# Side-chain substitutions in a minibinder against a MIP18 family-like protein

The target is a MIP18 family-like domain-containing protein from Cimicoidea.

Target sequence: MLSPILKRFKLLMNKQVEVISDLPSAGGPVKHELLIKENTELKEGVYDTLKNIRDPEKPATLEDLNVINEDDIEVTRNFDNSIYMIKVVFTPTVPHCNLATLIGLCIRIKLQNCLPQKHKLQICVKKGTHQAEDEVNKQINDKERVAAAMENISLQEKVKECIAEEE

Starting binder sequence: SEEEKEEIKAFAELIISRVKEAIENIPDFDKELAEKFMRQLRRAGRKGSEKEALRTAMSYARYSEQMRELFLRILEQQ

Predicted starting complex, target first:
Amino acid sequence: MLSPILKRFKLLMNKQVEVISDLPSAGGPVKHELLIKENTELKEGVYDTLKNIRDPEKPATLEDLNVINEDDIEVTRNFDNSIYMIKVVFTPTVPHCNLATLIGLCIRIKLQNCLPQKHKLQICVKKGTHQAEDEVNKQINDKERVAAAMENISLQEKVKECIAEEE
Amino acid sequence: SEEEKEEIKAFAELIISRVKEAIENIPDFDKELAEKFMRQLRRAGRKGSEKEALRTAMSYARYSEQMRELFLRILEQQ
């Protein structure tokens, strides 16, 4: 007796196995369509992962505050399709938001924790929406700056609060 | 509906239970990947989101042959 979700899961799994077993040599038209479908699915998964991050100051999520929108997420591949390239653009609620860097760190850490796919991540403040967007972008994308920021226990705890899953 | 959400939660619990068994019983099962999966699937189950639950499971099955084979075995036993 299969529940409706198990029936749907079985159907989807059988289709996925059929598509994989039918793949031609790399570069065929079927492979191109599969890659586009995979990129779209990852884009949706990235949004679902990020939308419920809590704002550091307001009792609201990033989705509620329009800090992030699905259209602001881009997914592509590197030259041999082995690594996803993910770009996330976010919009601080006000141009002088002191917590834009914290929001960017929350995005980075949440995706590191939750995505199975091998990826490279770029996070940007939407151009024209923050007074110091270039500095924020540098702080949240530079590997050494991110590592240094996450050594701060107080900042770590704030990030954990914002990205915590509800029970 | 409440029935649909309960169904999604039960689905998540079933799959998570089987992933835990795989971690214990299958040599070289990717524990780190499995733990990421279980965390995401548990979230989808708590929300009662079929779309998120299925997307999560299908993404991991595409990425990992081990997860794909496990899910197929689960479905055969159901």
């Amino acid at each position: 007796m299969l529940s409706p979700i198990l029936k749907r899961f079985k159907l989807l799994m059988n289709k996925q196995v059929e598509v994989i077993s039918d793949l031609p040599s790399a570069g065929g038209p079927v492979k191109h369509e599969l890659l586009i479908k995979e990129n779209t699915e990852l884009k949706e998964g990235v949004y679902d992962t990020l939308k419920n991050i809590r704002d550091p100051e307001k009792p609201a999520t990033l989705e509620d505050l329009n800090v992030i929108n699905e259209d602001d997420i881009e997914v592509t591949r590197n030259f041999d399709n082995s690594i996803y390239m993910i770009k996330v653009v976010f919009t601080p609620t006000v141009p002088h938001c002191n917590l834009a860097t914290l929001i960017g760190l929350c995005i980075r850490i949440k995706l590191q924790n939750c995505l199975p796919q091998k990826h490279k991540l770029q996070i940007c403040v939407k151009k024209g929406t923050h007074q110091a967007e270039d500095e924020v972008n540098k702080q949240i994308n530079d590997k050494e700056r991110v590592a240094a920021a996450m050594e701060n226990i107080s900042l770590q705890e704030k990030v954990k609060e914002c990205i915590a899953e509800e029970e | 509906s409440e029935e649909e959400k309960e169904e999604i939660k039960a689905f998540a619990e079933l799959i998570i239970s089987r992933v835990k068994e795989a971690i214990e019983n299958i040599p070289d099962f990717d524990k780190e990947l499995a733990e990421k999966f279980m965390r995401q699937l548990r979230r989808a189950g708590r929300k009662g989101s079929e779309k998120e639950a299925l997307r999560t499971a299908m993404s991991y099955a595409r990425y990992s042959e081990q997860m794909r084979e496990l899910f197929l075995r689960i479905l055969e036993q159901q």

All structures and binding changes here come from computer predictions, not lab measurements.

## Variant 1: Leu33→Ile + Ala61→Leu

In the starting binder, Leu33 on helix 2 rests against target Pro116, and Ala61 on helix 3 against target Met13. Introducing Leu33→Ile + Ala61→Leu is predicted to lower binding, so the starting sequence remains the working design.

The variant cannot be placed reliably on the target, leaving its contacts unknown. Leucine may be too large for the space beside target Met13, though either substitution could be responsible.

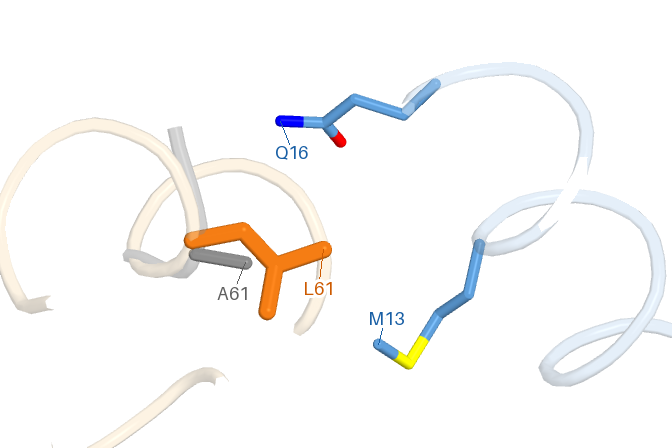
Ala61→Leu near target Met13 and Gln16, with the old side chain gray, the new one orange and target residues blue. Dashes in these pictures mark polar contacts in a single prediction; only those that persist from model to model count as bonds in the text.

## Variant 2: Ile8→Phe + Lys51→Ser + Met58→Gly

Binder Ile8 touches target Ile5, and binder Lys51 grazes target Glu44. Binder Met58 lies across target Phe9, Leu12, Met13 and Gln16. If you make these three substitutions, predicted binding goes down.

No dependable pose emerges. Glycine removes a broadly packed side chain and tends to destabilize helices, which makes position 58 a reasonable suspect.

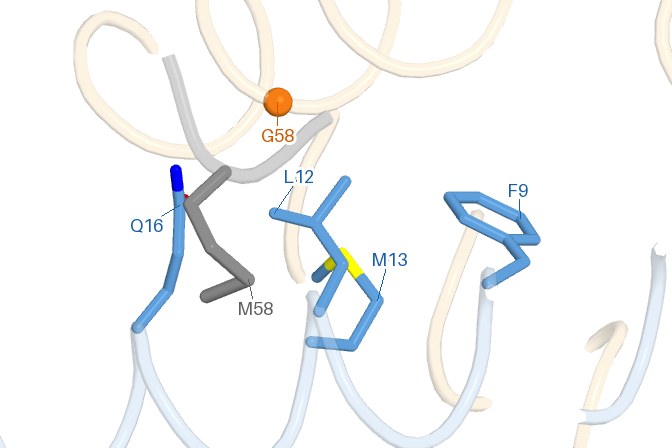
Met58→Gly with target Phe9, Leu12, Met13 and Gln16.

## Variant 3: Leu54→Ile + Met58→Trp + Leu75→Ile

Binder Leu54, Met58 and Leu75 all meet target Phe9 and neighbouring residues on its helix. The substitutions put isoleucine at 54 and 75 and tryptophan at 58. Predicted verdict: a loss.

The bound arrangement is uncertain. All three replacements are hydrophobic, so shape probably matters here: isoleucine branches closer to the backbone than leucine, and tryptophan is bulkier and stiffer than methionine.

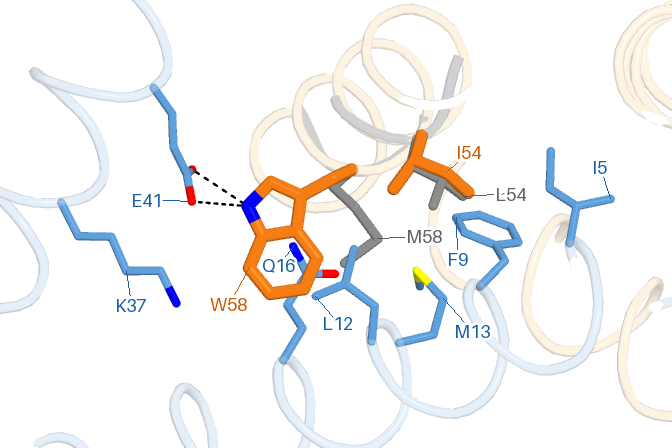
Met58→Trp + Leu54→Ile with target residues including Phe9, Leu12, Met13 and Gln16.

## Variant 4: Glu13→Arg + Arg43→Ala + Tyr60→His

Binder Glu13 has no steady target contact, binder Arg43 forms a salt bridge with target Glu165 near target Lys110, and binder Tyr60 leans on target Pro116. Substituting all three yields a binder predicted to grip about as firmly as the working design, which stays unchanged.

Ala43 and His60 still touch target Glu165 and Pro116, respectively, and binder Lys36 gains a hydrogen bond to the backbone of target Leu115. Relief of repulsion from target Lys110 may offset the lost salt bridge.

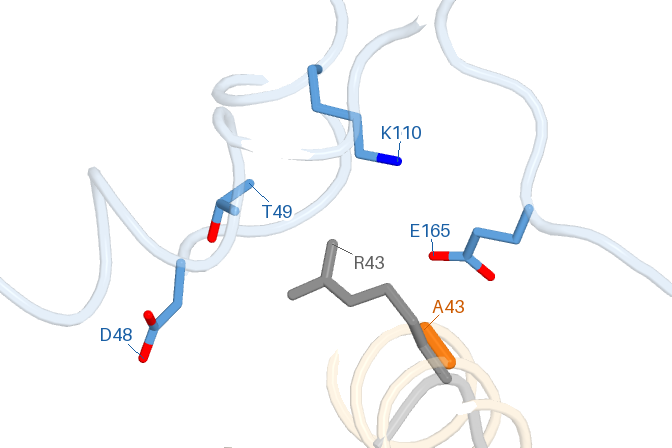
Arg43→Ala with target Asp48, Thr49, Lys110 and Glu165.

## Variant 5: Leu14→Lys + Ile15→Arg + Ser59→Ala

Binder Leu14 contacts target Leu6, binder Ile15 brushes target Phe9, and binder Ser59 hydrogen-bonds to target Gln117. This variant is one to drop: it is predicted to bind far worse.

There is no trustworthy pose to inspect. Two new positive charges plausibly suit the target's nonpolar patch poorly, and they could also disturb the packing of the binder's first helix.

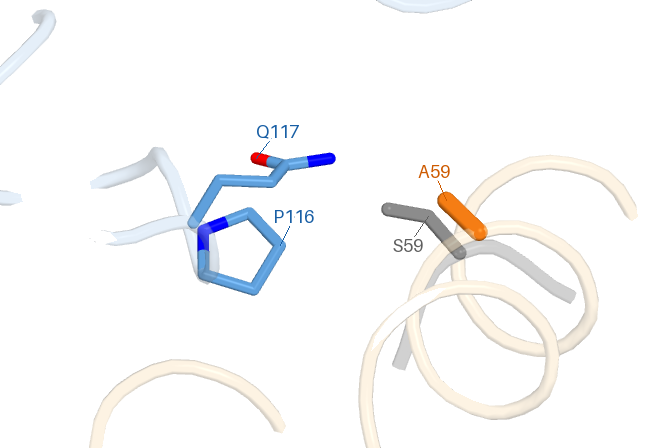
Ser59→Ala beside target Pro116 and Gln117.

## Variant 6: Glu50→Phe + Phe71→Tyr + Leu72→Phe

Binder Glu50 touches target Ile5 and pairs with target Arg8. On helix 4, binder Phe71 and Leu72 together cover target Phe9, Met13 and Val17. Introducing these substitutions is expected to lower binding sharply.

The new contacts cannot be read with confidence. Possible costs include a lost salt bridge, a hydroxyl in greasy surroundings and crowding at position 72.

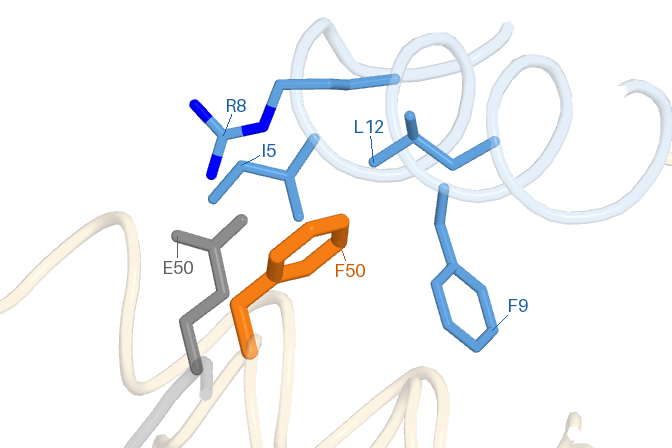
Glu50→Phe with target Ile5, Arg8, Phe9 and Leu12.

## Variant 7: Glu52→Arg + Tyr63→Ala

Binder Glu52 sits near another negative charge, target Asp48, while binder Tyr63 lies against target Pro116 and Gln117. If you make both substitutions, predicted binding goes up substantially, and this becomes the working design.

Arg52 finds no steady partner, and Ala63 still touches target Pro116. Binder Lys36 now contacts target Asn113 and hydrogen-bonds to the backbones of target Gln112 and Leu115, although binder Ser59 loses its bond to target Gln117. Less repulsion and less bulk may let the binder settle against this loop, but the two effects cannot be separated.

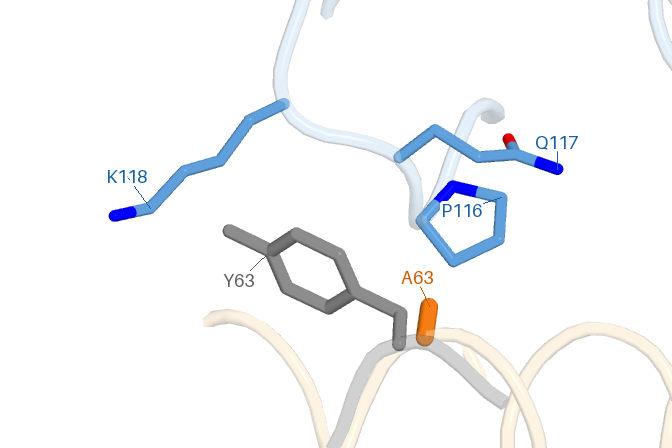
Tyr63→Ala beside target Pro116, Gln117 and Lys118.

## Variant 8: Met58→Arg + Arg68→Gln + Leu75→Phe

Binder Met58 and Leu75 share target Phe9 and Met13, and binder Arg68 reaches target Ile20. They become arginine, phenylalanine and glutamine, respectively. Computed verdict: a large loss.

Arg58 gives up the hydrophobic patch for a salt bridge with target Glu41. Gln68 touches target Met13, and Phe75 keeps leucine's partners. The new charge pair probably cannot repay the lost packing, though the other substitutions may contribute.

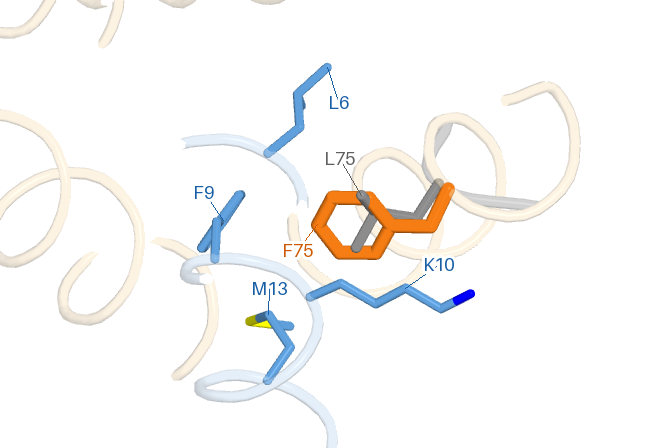
Leu75→Phe with target Leu6, Phe9, Lys10 and Met13.

## Variant 9: Gln40→Arg + Arg62→Tyr

Binder Gln40 hydrogen-bonds to the backbone of target Cys114, and binder Arg62 forms a salt bridge with target Glu38. Gln40→Arg + Arg62→Tyr yields a binder modelled to grip less firmly than the working design.

Tyr62 packs against target Gln16, Ile20 and Glu38, with a hydrogen bond replacing the salt bridge. Arg40 still touches target Cys114 but loses the hydrogen bond, and binder Lys36 loses its bond to target Leu115. The added packing seems to be worth less than these polar links.

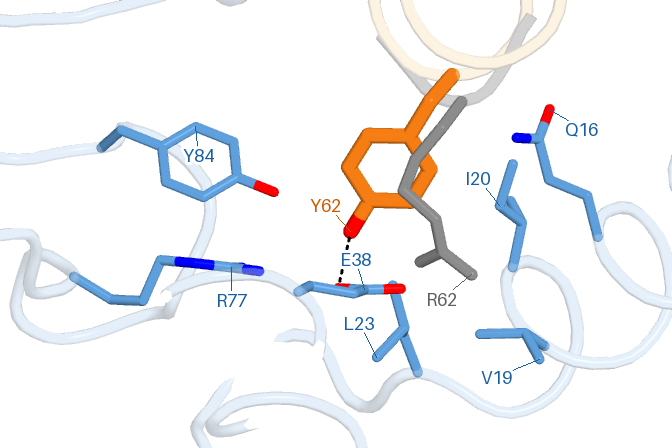
Arg62→Tyr with target residues including Gln16, Ile20 and Glu38.

## Variant 10: Ile8→Val + Tyr60→Phe

Binder Ile8 contacts target Ile5. In the working design, Tyr60 rests on target Pro116 and hydrogen-bonds to the backbone of target Cys114. The variant brings no real predicted gain or loss, and it is not carried forward.

Val8 and Phe60 preserve the packing. The hydrogen bond disappears with the hydroxyl, suggesting that it contributes little.

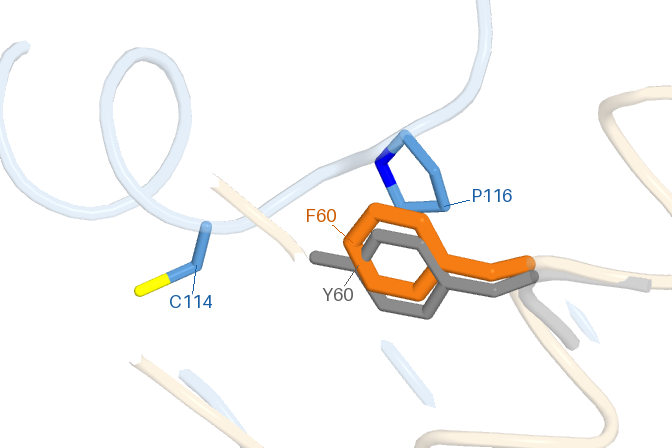
Tyr60→Phe beside target Cys114 and Pro116.

## Variant 11: Leu54→Glu + Leu72→Arg

Binder Leu54 nestles among target Ile5, Arg8, Phe9 and Leu12, while binder Leu72 covers target Met13 and Val17. Introducing Leu54→Glu + Leu72→Arg is predicted to lower binding greatly.

Glu54 gains a salt bridge with target Arg8 but loses target Ile5 and Phe9, and Arg72 only skims target Val17. Binder Arg62 also loses its polar links. As in variant 8, charge appears to be a poor exchange for hydrophobic coverage.

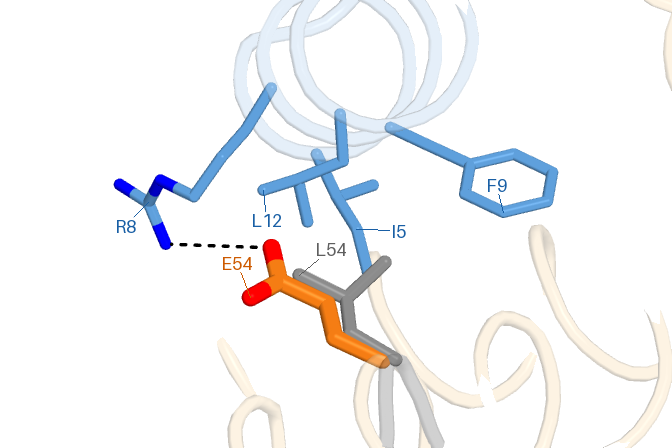
Leu54→Glu among target Ile5, Arg8, Phe9 and Leu12.

## Variant 12: Glu7→Val + Ala63→Phe

Binder Glu7 touches target Pro4, and binder Ala63 touches target Pro116. If you make both substitutions, computed binding goes down steeply.

Val7 shifts to target Met1 and Leu2, and Phe63 to target Gln117. Binder Ile8 and Leu14 lose their packing, and binder Lys36 its bond to target Gln112. Together with variant 7, this suggests that a ring at 63 hinders seating, although neither variant isolates that position.

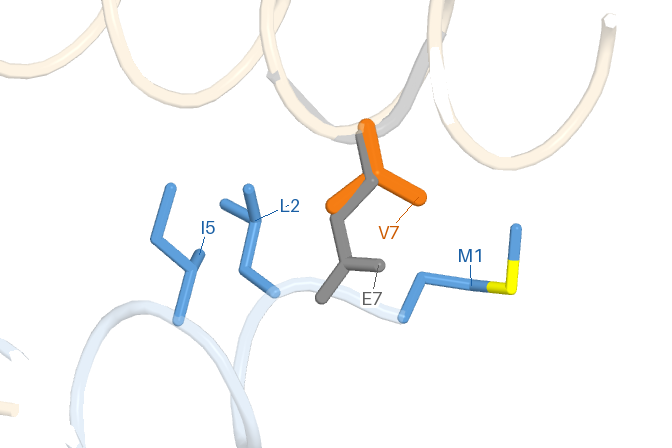
Glu7→Val near target Met1, Leu2 and Ile5, with the old binder laid onto the new pose.

## Variant 13: Phe11→Val + Gln40→Glu + Glu50→Pro

Binder Phe11 spans target Ile5, Leu6 and Phe9, binder Gln40 bonds to target Cys114, and binder Glu50 touches target Ile5. In go valine, glutamate and proline. Predicted verdict: a loss.

Val11 no longer reaches target Phe9, Glu40 loses the hydrogen bond, and Pro50 keeps target Ile5. Reduced coverage is one likely cost. Glutamate also lacks glutamine's hydrogen-bond donor, and proline may alter the helix backbone.

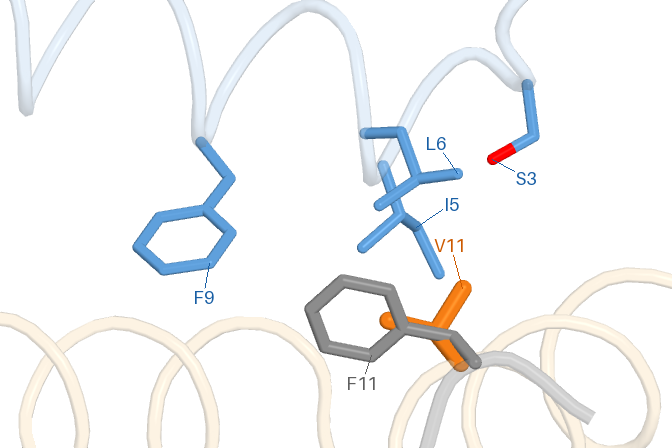
Phe11→Val with target Ser3, Ile5, Leu6 and Phe9.

## Variant 14: Arg39→Val + Arg68→Ile + Leu75→Phe

Binder Arg39 hydrogen-bonds to the backbone of target Asn113, binder Arg68 touches target Ile20, and binder Leu75 meets target Phe9, Lys10 and Met13. Substituting all three yields a binder expected to grip far less firmly.

Val39 has no steady contact, Ile68 moves to target Met13, and Phe75 adds target Leu6. Variant 8 also combines Phe75 with the loss of Arg68, so either may be harmful, as may the missing bond at 39.

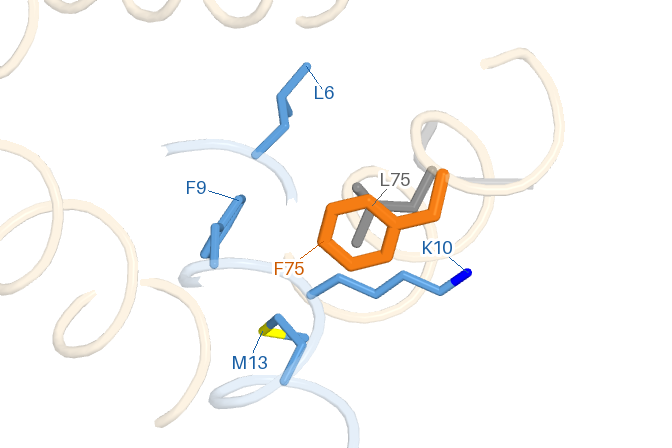
Leu75→Phe beside target Leu6, Phe9, Lys10 and Met13.

## Variant 15: Ser59→Asn + Tyr60→Phe + Gln78→Phe

Binder Ser59 only grazes target Pro116, binder Tyr60 contacts target Cys114 and Pro116, and the binder's terminal Gln78 brushes target Leu2 and Leu6. This variant is a keeper: it is predicted to bind better and becomes the working design.

Asn59 and Phe60 both rest on target Pro116, Asn59 hydrogen-bonds to target Gln117, and Phe78 lies against target Leu2. Binder Arg62 switches from target Glu38 to Glu41. Since Phe60 was part of a neutral variant earlier, the fuller contacts at 59 and 78 are the likelier sources of the gain.

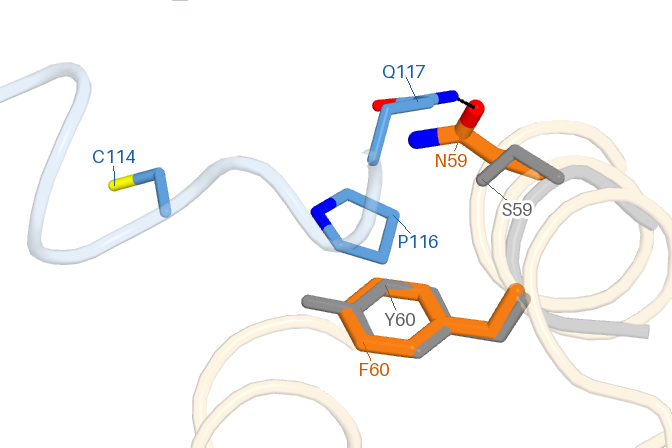
Tyr60→Phe + Ser59→Asn with target Cys114, Pro116 and Gln117.

## Variant 16: Glu7→Asp + Lys20→Gln + Lys47→Arg

Binder Glu7 touches target Pro4, while binder Lys20 and Lys47 have no steady target partners. Introducing these substitutions is predicted to raise binding, and all three are carried forward.

Arg47 hydrogen-bonds to the backbone of target Glu166, Asp7 only skims target Pro4 and Ile5, and Gln20 makes no lasting contact. The new bond may help, but the contacts do not explain any contribution from the other two.

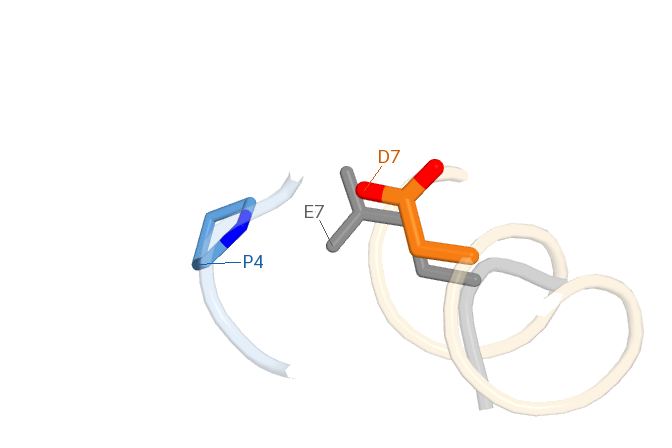
Glu7→Asp beside target Pro4.

## What this target wants from a binder

The best design is variant 16, predicted to bind far better than the start, with a confidently modelled interface. It carries Glu7→Asp + Lys20→Gln + Lys47→Arg + Glu52→Arg + Ser59→Asn + Tyr60→Phe + Tyr63→Ala + Gln78→Phe.

Final binder sequence: SEEEKEDIKAFAELIISRVQEAIENIPDFDKELAEKFMRQLRRAGRRGSEKRALRTAMNFARASEQMRELFLRILEQF

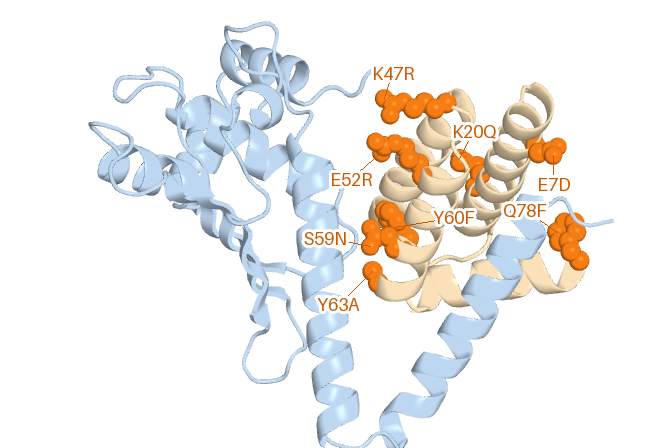
The final complex, with the target pale blue, the binder pale orange and side chains that differ from the start as orange spheres.

The predictions favor hydrophobic coverage of the target helix bearing Ile5, Leu6, Phe9, Leu12 and Met13. Binder Phe11, Leu14, Leu54, Met58, Phe71, Leu72 and Leu75 supply most of it, alongside the small Ala57 and Ala61. Binder Arg68 and Phe78 extend the contact to target Ile20 and Leu2.

Along target Gln112 to Gln117, they favor hydrogen-bond donors, namely binder Lys36, Arg39, Gln40 and Asn59, with a ring at 60 and a small residue at 63 against target Pro116. Near the target's acidic tail, binder Arg46 and Arg47 fit well, while Arg43 appears dispensable.

Because the substitutions came in groups, advice on single positions is an inference. The predictions argue against an acid at binder position 52 near target Asp48, bulk at 63, and losing the hydrogen bonds made by 39 and 40. Above all, they disfavor charging or reshaping the central hydrophobic face, even when doing so creates a salt bridge.